Side-chain edits in a minibinder designed against a STAS/SEC14 domain-containing protein

The target is a STAS/SEC14 domain-containing protein from Chloroflexi bacterium RBG_13_60_9.

Target sequence: MDQRELMITMEEKPNYLYVYTSGIRTRDTVKEITMKVFTAALEKHLSKVLIDIRDLNGLFGFLDIYFFVTEVLKDLHGKGVDQVAVIDIRRSPRPSWFLEPVAQHRGFNFRVFAEDESARKWLSG

Starting binder sequence: SVEEKRARFEEVMRAFVPALRERRREGESEDEEEEDEAELLSELDGQGLYTLAELRALLRRFQ

Structure prediction before any mutation:
């Protein structure tokens, strides 16, 4: 088996879609992950997503976050997913932690957490 | 075009500078803010539209 750059696994939970992903984070892979996750959540009639990106590596800077919110998420507004909890490594510089305020200013309910329990509690509330 | 790049620059600054400041008010350490700010400036500097000195001046205007 050669090196695999992107892996996405999904598990349906009672009230949310659980997603784990690993590999190299780029604009293309992030777009692929997002489209697959939103499609799966909508097909399963789940309005909430928990996605663990702690094993997504590679450079994904502020300009990439801006691209993601303005070009990838724009077509997903109002499609039925109304909460996305992202689990990521807490360190700086890690621009993904700015996803939350940038996305929220554009009407997307994303939040970033350092660990599973906090994310699940937010999705429950 | 240059006009499109300038407009995107301002959009990016408008999107992230308030967020950097809000993170400081929420208890992010001064060191963490400095690292994130440096990364943002480095990314913008790499676009080649402004010098680093000009970027720092613009950053102050969005405080």
């Amino acid at each position: 088996m050669d090196q695999r750059e992107l892996m996405i696994t999904m598990e349906e939970k009672p009230n949310y879609l659980y997603v784990y992903t690993s590999g190299i984070r780029t604009r293309d892979t992030v777009k692929e992950i997002t489209m697959k996750v939103f499609t799966a959540a909508l097909e399963k009639h789940l309005s909430k997503v928990l996605i663990d990106i702690r094993d997504l590596n590679g450079l994904f800077g502020f300009l990439d976050i801006y691209f993601f919110v303005t070009e990838v998420l724009k077509d997903l507004h109002g499609k039925g997913v109304d909460q996305v909890a992202v689990i990521d490594i807490r360190r700086s510089p890690r621009p993904s932690w700015f996803l939350e305020p940038v996305a929220q200013h554009r009407g997307f309910n994303f939040r970033v957490f350092a660990e599973d329990e906090s994310a699940r509690k937010w999705l429950s509330g | 075009s240059v006009e499109e790049k300038r407009a995107r620059f301002e959009e990016v600054m408008r999107a992230f500078v308030p967020a950097l400041r809000e993170r400081r008010r929420e208890g992010e350490s001064e060191d963490e803010e400095e690292e994130d700010e440096a990364e943002l400036l480095s990314e913008l500097d790499g676009q080649g539209l402004y010098t680093l000195a000009e970027l720092r001046a613009l950053l102050r205007r969005f405080q």

All structures and effects described here come from computational prediction, not from measurement.

The first variant places arginine at binder position 11 and methionine at 16, and it underperforms the starting design, the initial baseline, in silico. In the binder's first helix, Glu11 hydrogen-bonds to target Tyr66, while Phe16 lies among target Phe62, Ile65, Tyr66, Phe98 and Val102. The variant has no reliable docked position, and either the charge reversal or the loss of the ring could be responsible.

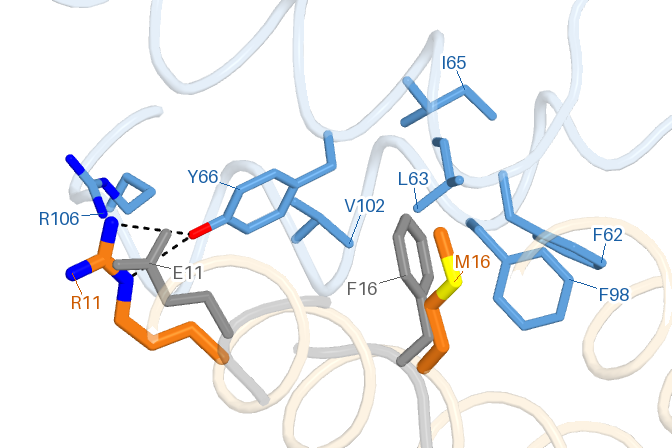
Arginine for Glu11 and methionine for Phe16 near target Phe62, Tyr66, Phe98 and Arg106, with old side chains gray, new ones orange and target residues blue. Here and below, any dashes link polar atoms that lie close in one sampled model; the description keeps to bonds found in a majority of the models.

Proline in place of binder Phe16 is predicted to be strongly deleterious. Proline removes the aromatic ring from the target's hydrophobic patch and cannot donate a backbone hydrogen bond, so it probably disrupts the helix as well.

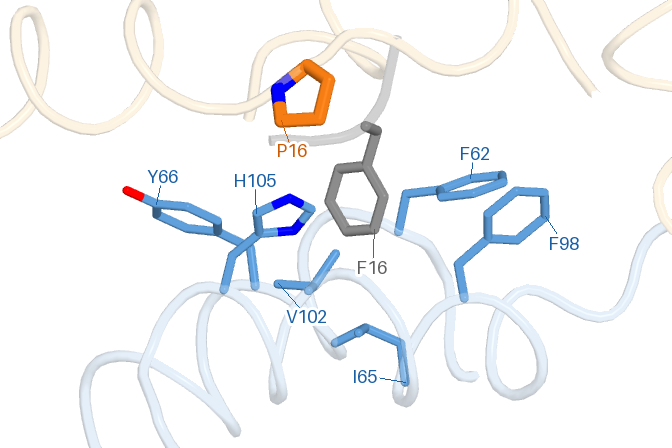
Proline for Phe16, overlaid on the baseline pose, with target Phe62, Tyr66, Phe98 and Val102.

With lysine in place of Glu11 and aspartate in place of Glu39, the binder is predicted to bind more weakly. Glu39, in the second helix, rests against target Phe62 and Pro93, which a shorter side chain might not reach. Lysine may also forfeit the hydrogen bond to target Tyr66, although the new contacts are uncertain.

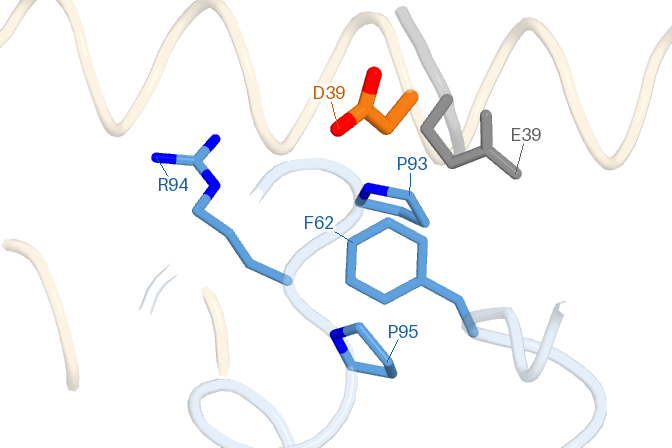
Aspartate for Glu39 beside target Phe62, Pro93, Arg94 and Pro95.

Aspartate in place of binder Glu35, with methionine in place of Leu44, is predicted to be deleterious. Glu35 touches Ser92 in a target loop, whereas Leu44 only grazes target Leu63. These modest contacts do not clearly explain the loss.

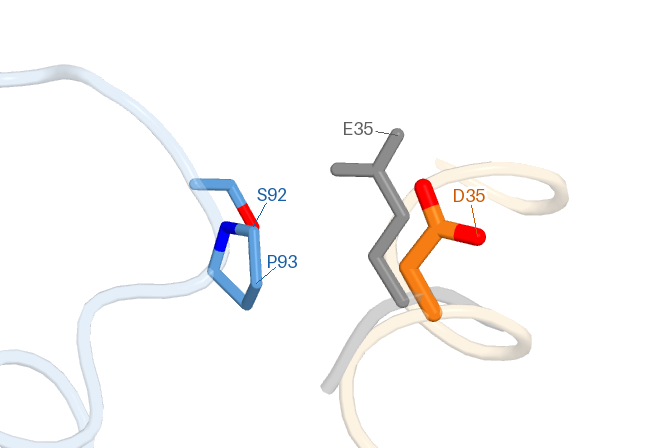
Aspartate for Glu35 beside target Ser92 and Pro93.

With tryptophan in place of binder Arg23, the modelled interface deteriorates. Arg23 sits near the like charge of target Arg90, but it also lies against target Trp97 and hydrogen-bonds to that residue's backbone. Those interactions may be worth more than relief of the repulsion.

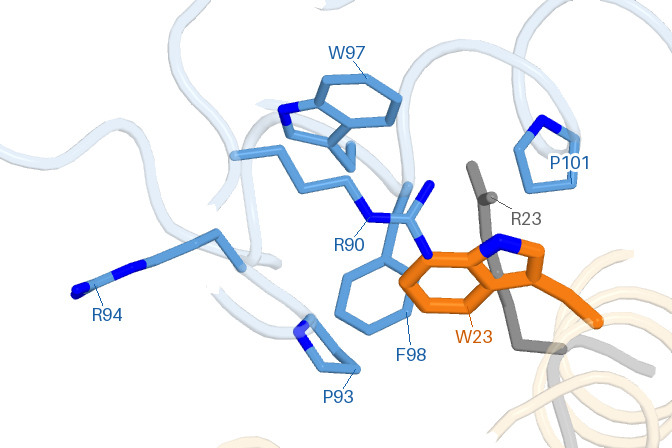
Tryptophan for Arg23 near target Arg90, Trp97 and Phe98.

Isoleucine in place of binder Arg8 is predicted to be strongly beneficial, and this variant becomes the baseline. The arginine has no consistent partner, whereas Ile8 meets target Tyr66 and Phe67, plausibly extending the nonpolar face of the first helix. Other contacts shift too: binder Glu11 gains a salt bridge to target Arg106, and binder Val12 and Ala15 reach target Phe98. In exchange, Val12 leaves target Leu63, and binder Phe16 leaves target Ile65 and Tyr66.

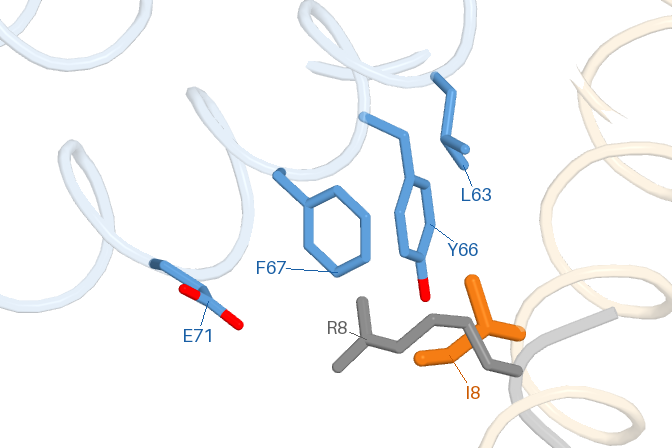
Isoleucine for Arg8 with target Leu63, Tyr66, Phe67 and Glu71.

A binder with lysine in place of Glu43 and methionine in place of Gln47 is predicted to bind much more weakly than the new baseline. Glu43 hydrogen-bonds to the backbone of target Phe62 and Leu63, and Gln47 touches that leucine. Exposed amide groups at the start of a helix suit a carboxylate, and lysine cannot accept their hydrogen bonds, which makes it a plausible, though unisolated, cause.

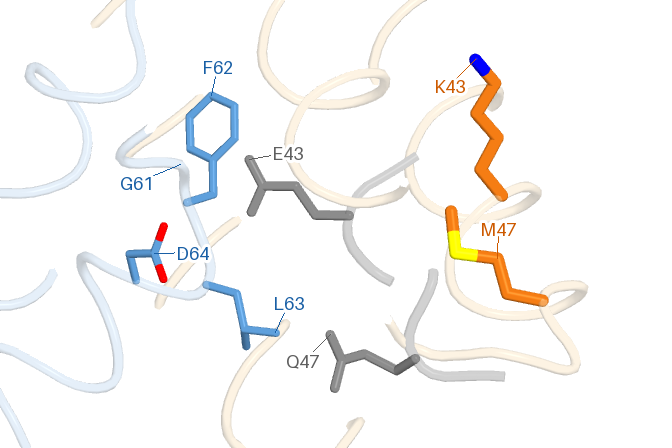
Lysine for Glu43 and methionine for Gln47, overlaid on the baseline pose, with target Gly61 through Asp64.

Leucine in place of binder Glu35 underperforms by a wide margin in silico. In this baseline, Glu35 forms a hydrogen bond with target Ser92. Leucine has no polar group to replace it, which may loosen the second helix from the target loop.

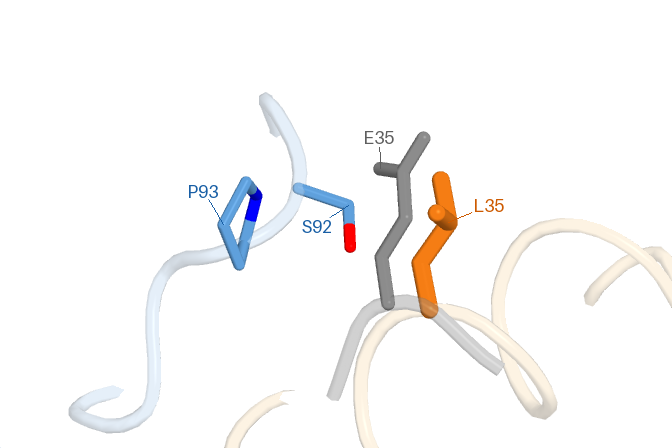
Leucine for Glu35 next to target Ser92 and Pro93.

Threonine in place of binder Phe16, combined with methionine in place of Gln47, is predicted to be highly deleterious. Phe16 now sits among target Phe62, Trp97 and Phe98, while Gln47 meets target Leu63. A small, polar threonine would probably leave the aromatic cluster underfilled, but the prediction gives no dependable arrangement to inspect.

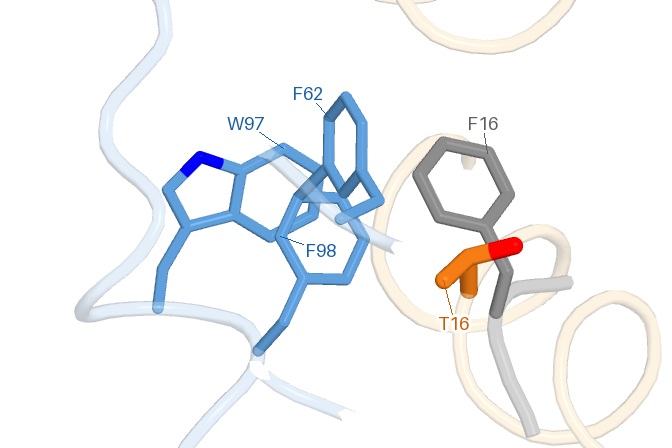
Threonine for Phe16 among target Phe62, Trp97 and Phe98.

When the binder carries leucine in place of Glu11 and phenylalanine in place of Leu20, the modelled interface deteriorates sharply. Leucine cannot reproduce the glutamate's hydrogen bond to target Tyr66 or its salt bridge to target Arg106. Leu20 already touches target Trp97, where a rigid ring might cause crowding.

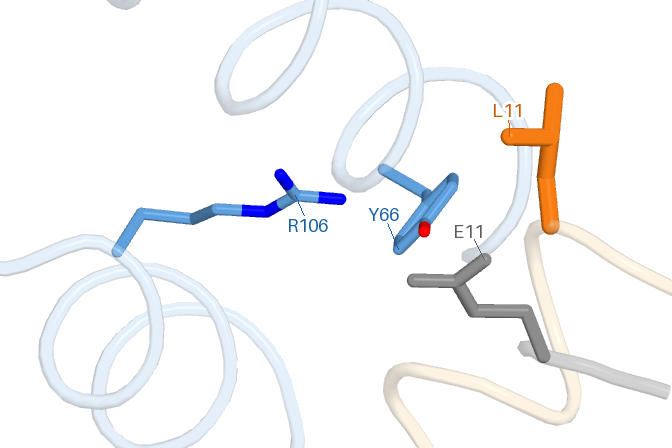
Leucine for Glu11 with target Tyr66 and Arg106.

Glutamine in place of binder Asp36 is predicted to weaken binding greatly. Asp36 contacts target Phe62 and hydrogen-bonds to target Trp97 and the backbone of target Arg94. A longer, neutral side chain may disturb this network, and the variant's placement becomes uncertain.

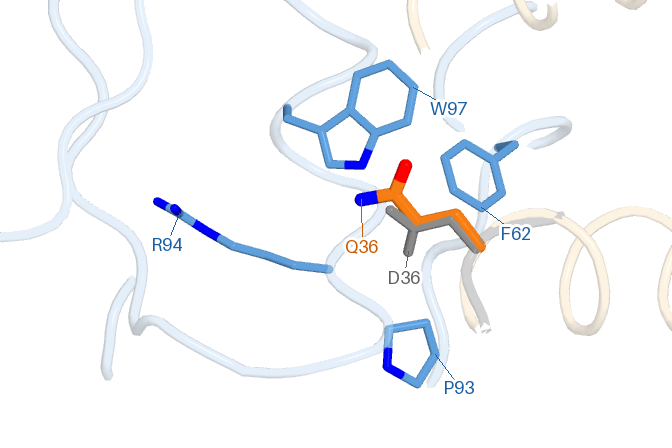
Glutamine for Asp36, overlaid on the baseline pose, with target Phe62, Pro93, Arg94 and Trp97.

Glutamine in place of binder Asp36, together with methionine in place of Gln47, outperforms the baseline in silico, and both edits are carried forward. Gln36 keeps the hydrogen bond to target Trp97 but loses target Phe62 and Arg94, while Met47 offers target Leu63 a nonpolar partner. Binder Arg23 and Glu32 gain hydrogen bonds to the backbone of target Arg90 and Ser92, respectively, although binder Ala19 and Glu39 lose contacts. Only Met47 distinguishes this variant from the preceding one, so it helps in the presence of Gln36, perhaps by securing the second helix. Its effect alone is untested.

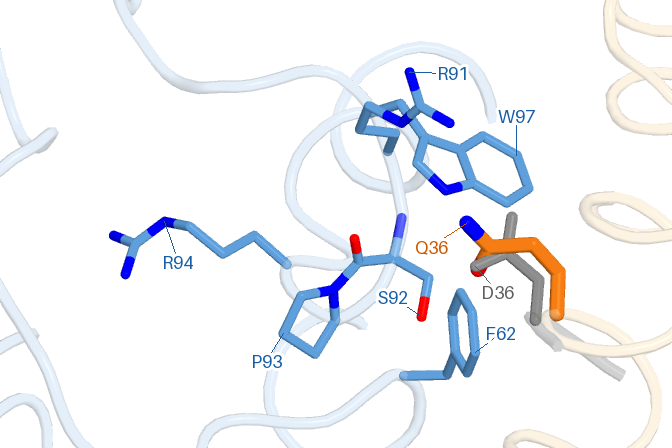
Glutamine for Asp36 with target Phe62, Trp97 and the loop from Arg91 to Arg94.

With leucine in place of Phe16, the binder is predicted to bind far more weakly. Leu16 still touches target Phe62, Trp97 and Phe98, but contacts disappear elsewhere, including that of binder Val12 with target Phe98 and the hydrogen bond from binder Glu32 to target Ser92. Hydrophobicity alone seems insufficient here, and a broad, flat ring may help seat both helices.

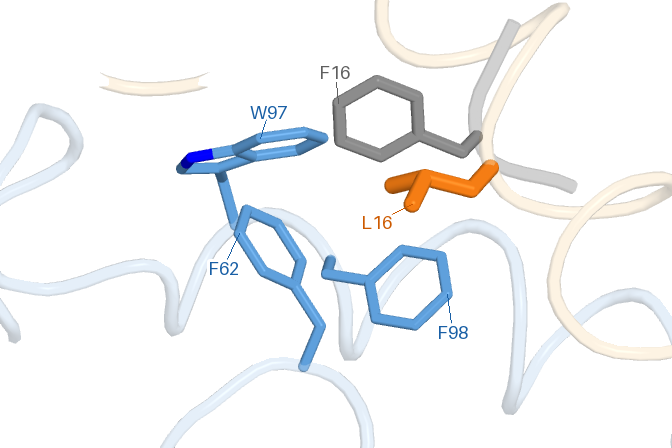
Leucine for Phe16 among target Phe62, Trp97 and Phe98.

Arginine in place of binder Ile8 and glutamate in place of Met47 are together predicted to be strongly deleterious. Both put charges where nonpolar side chains meet the target, Ile8 at Tyr66 and Phe67 and Met47 at Leu63. The result agrees with the earlier gains at these positions without apportioning the loss.

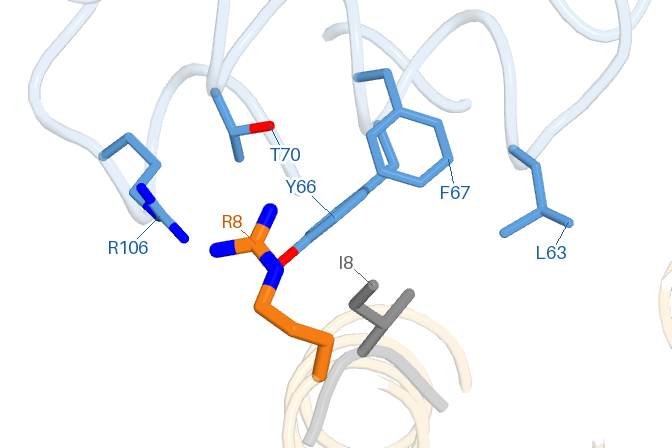
Arginine for Ile8, overlaid on the baseline pose, near target Tyr66, Phe67 and Arg106.

Tyrosine in place of both Arg23 and Met47 makes the binder underperform markedly in silico. Arg23 reaches the backbone of target Arg90 while lying along target Trp97, and Met47 adjoins target Leu63. Stiff rings may fit these sites less readily than flexible chains do.

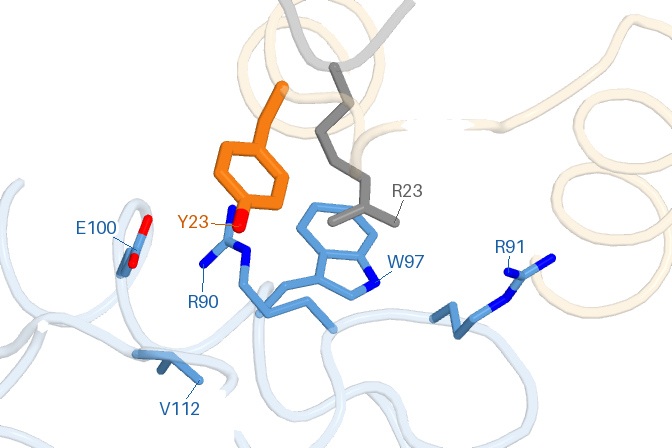
Tyrosine for Arg23, overlaid on the baseline pose, near target Arg90, Arg91 and Trp97.

With tyrosine in place of Phe16 and methionine in place of Leu20, the binder is predicted to bind more tightly and becomes the baseline. Tyr16 preserves a ring against target Phe62, Trp97 and Phe98, and Met20 retains the contact with Trp97. Binder Ala15 gains target Val102 and binder Gln36 gains target Phe62 and Ser92, while binder Leu44 loses target Leu63. The edited positions keep their partners, so the benefit may reflect a subtle change in fit, and it cannot be assigned to either edit.

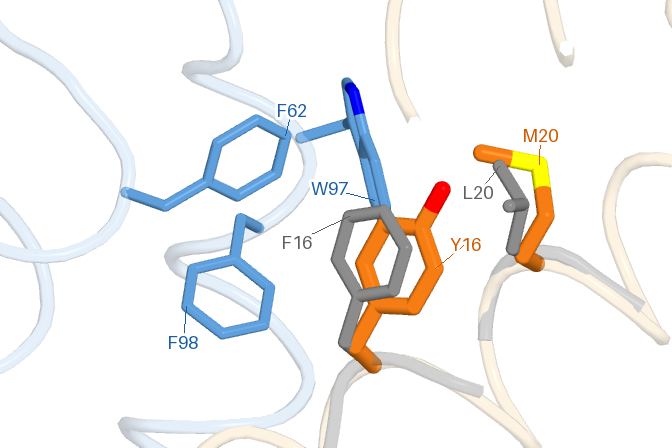
Tyrosine for Phe16 and methionine for Leu20 with target Phe62, Trp97 and Phe98.

With tryptophan in place of both binder Ile8 and Glu43, the modelled interface deteriorates severely. Tryptophan cannot accept the backbone hydrogen bonds that Glu43 receives from target Phe62 and Leu63. It may also be too bulky for the space Ile8 occupies beside target Tyr66 and Phe67.

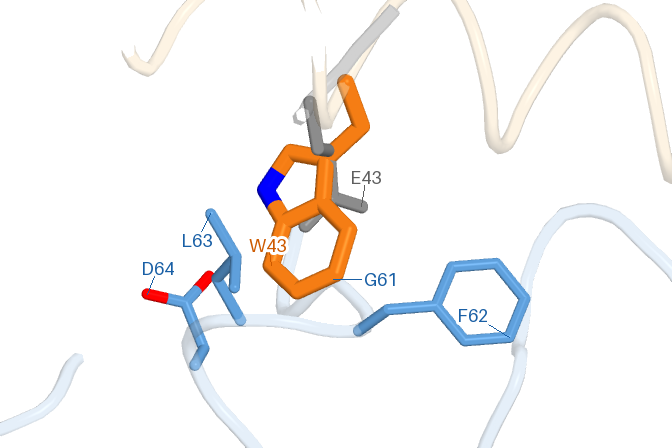
Tryptophan for Glu43, overlaid on the baseline pose, with target Gly61 through Asp64.

Aspartate in place of binder Glu32, with histidine in place of Glu39, is predicted to be highly deleterious. Glu32 contacts target Arg91 and hydrogen-bonds to the backbone of target Ser92, which a shorter acid may fail to reach. Glu39 only brushes target Phe62, but a contribution from histidine cannot be excluded.

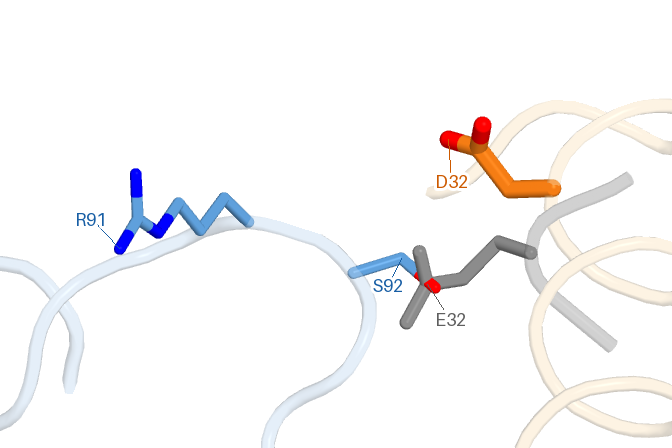
Aspartate for Glu32 beside target Arg91 and Ser92.

The best design overall carries Ile8, Tyr16, Met20, Gln36 and Met47. It far outperforms the starting design in silico, and its interface is modelled with confidence.

Final binder sequence: SVEEKRAIFEEVMRAYVPAMRERRREGESEDEEEEQEAELLSELDGMGLYTLAELRALLRRFQ

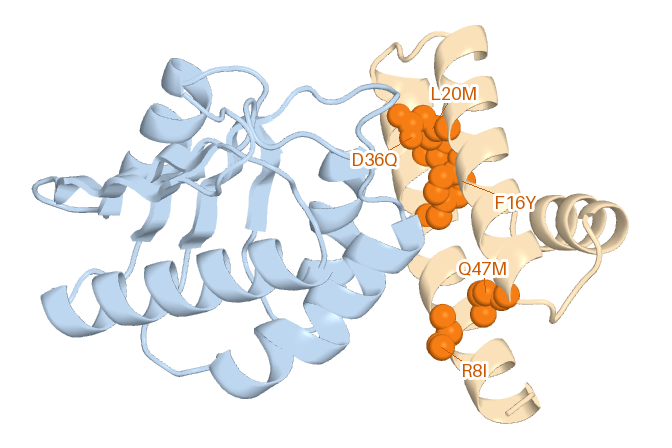
The final complex, with the target pale blue, the binder pale orange and side chains that differ from the start as orange spheres.

Against this target, the predictions favor a nonpolar binder face centered on an aromatic ring at position 16, facing target Phe62, Trp97 and Phe98. Isoleucine at 8, against target Tyr66 and Phe67, gives the clearest single gain. Methionine at 20 is favored beside target Trp97 when paired with Tyr16, as is methionine at 47 beside target Leu63 when paired with Gln36. Around this face, the predictions favor long polar side chains: Glu11 for target Tyr66 and Arg106, Glu43 for the backbone of target Phe62 and Leu63, and Arg23, Glu32 and Glu35 for the target loop from Arg90 to Ser92.

Single edits argue against proline or leucine at binder position 16, tryptophan at 23, leucine at 35, and glutamine at 36 without Met47. Paired edits suggest, less directly, avoiding other nonaromatic residues at 16, shorter acids facing the loop, and positive or hydrophobic replacements for Glu11 and Glu43.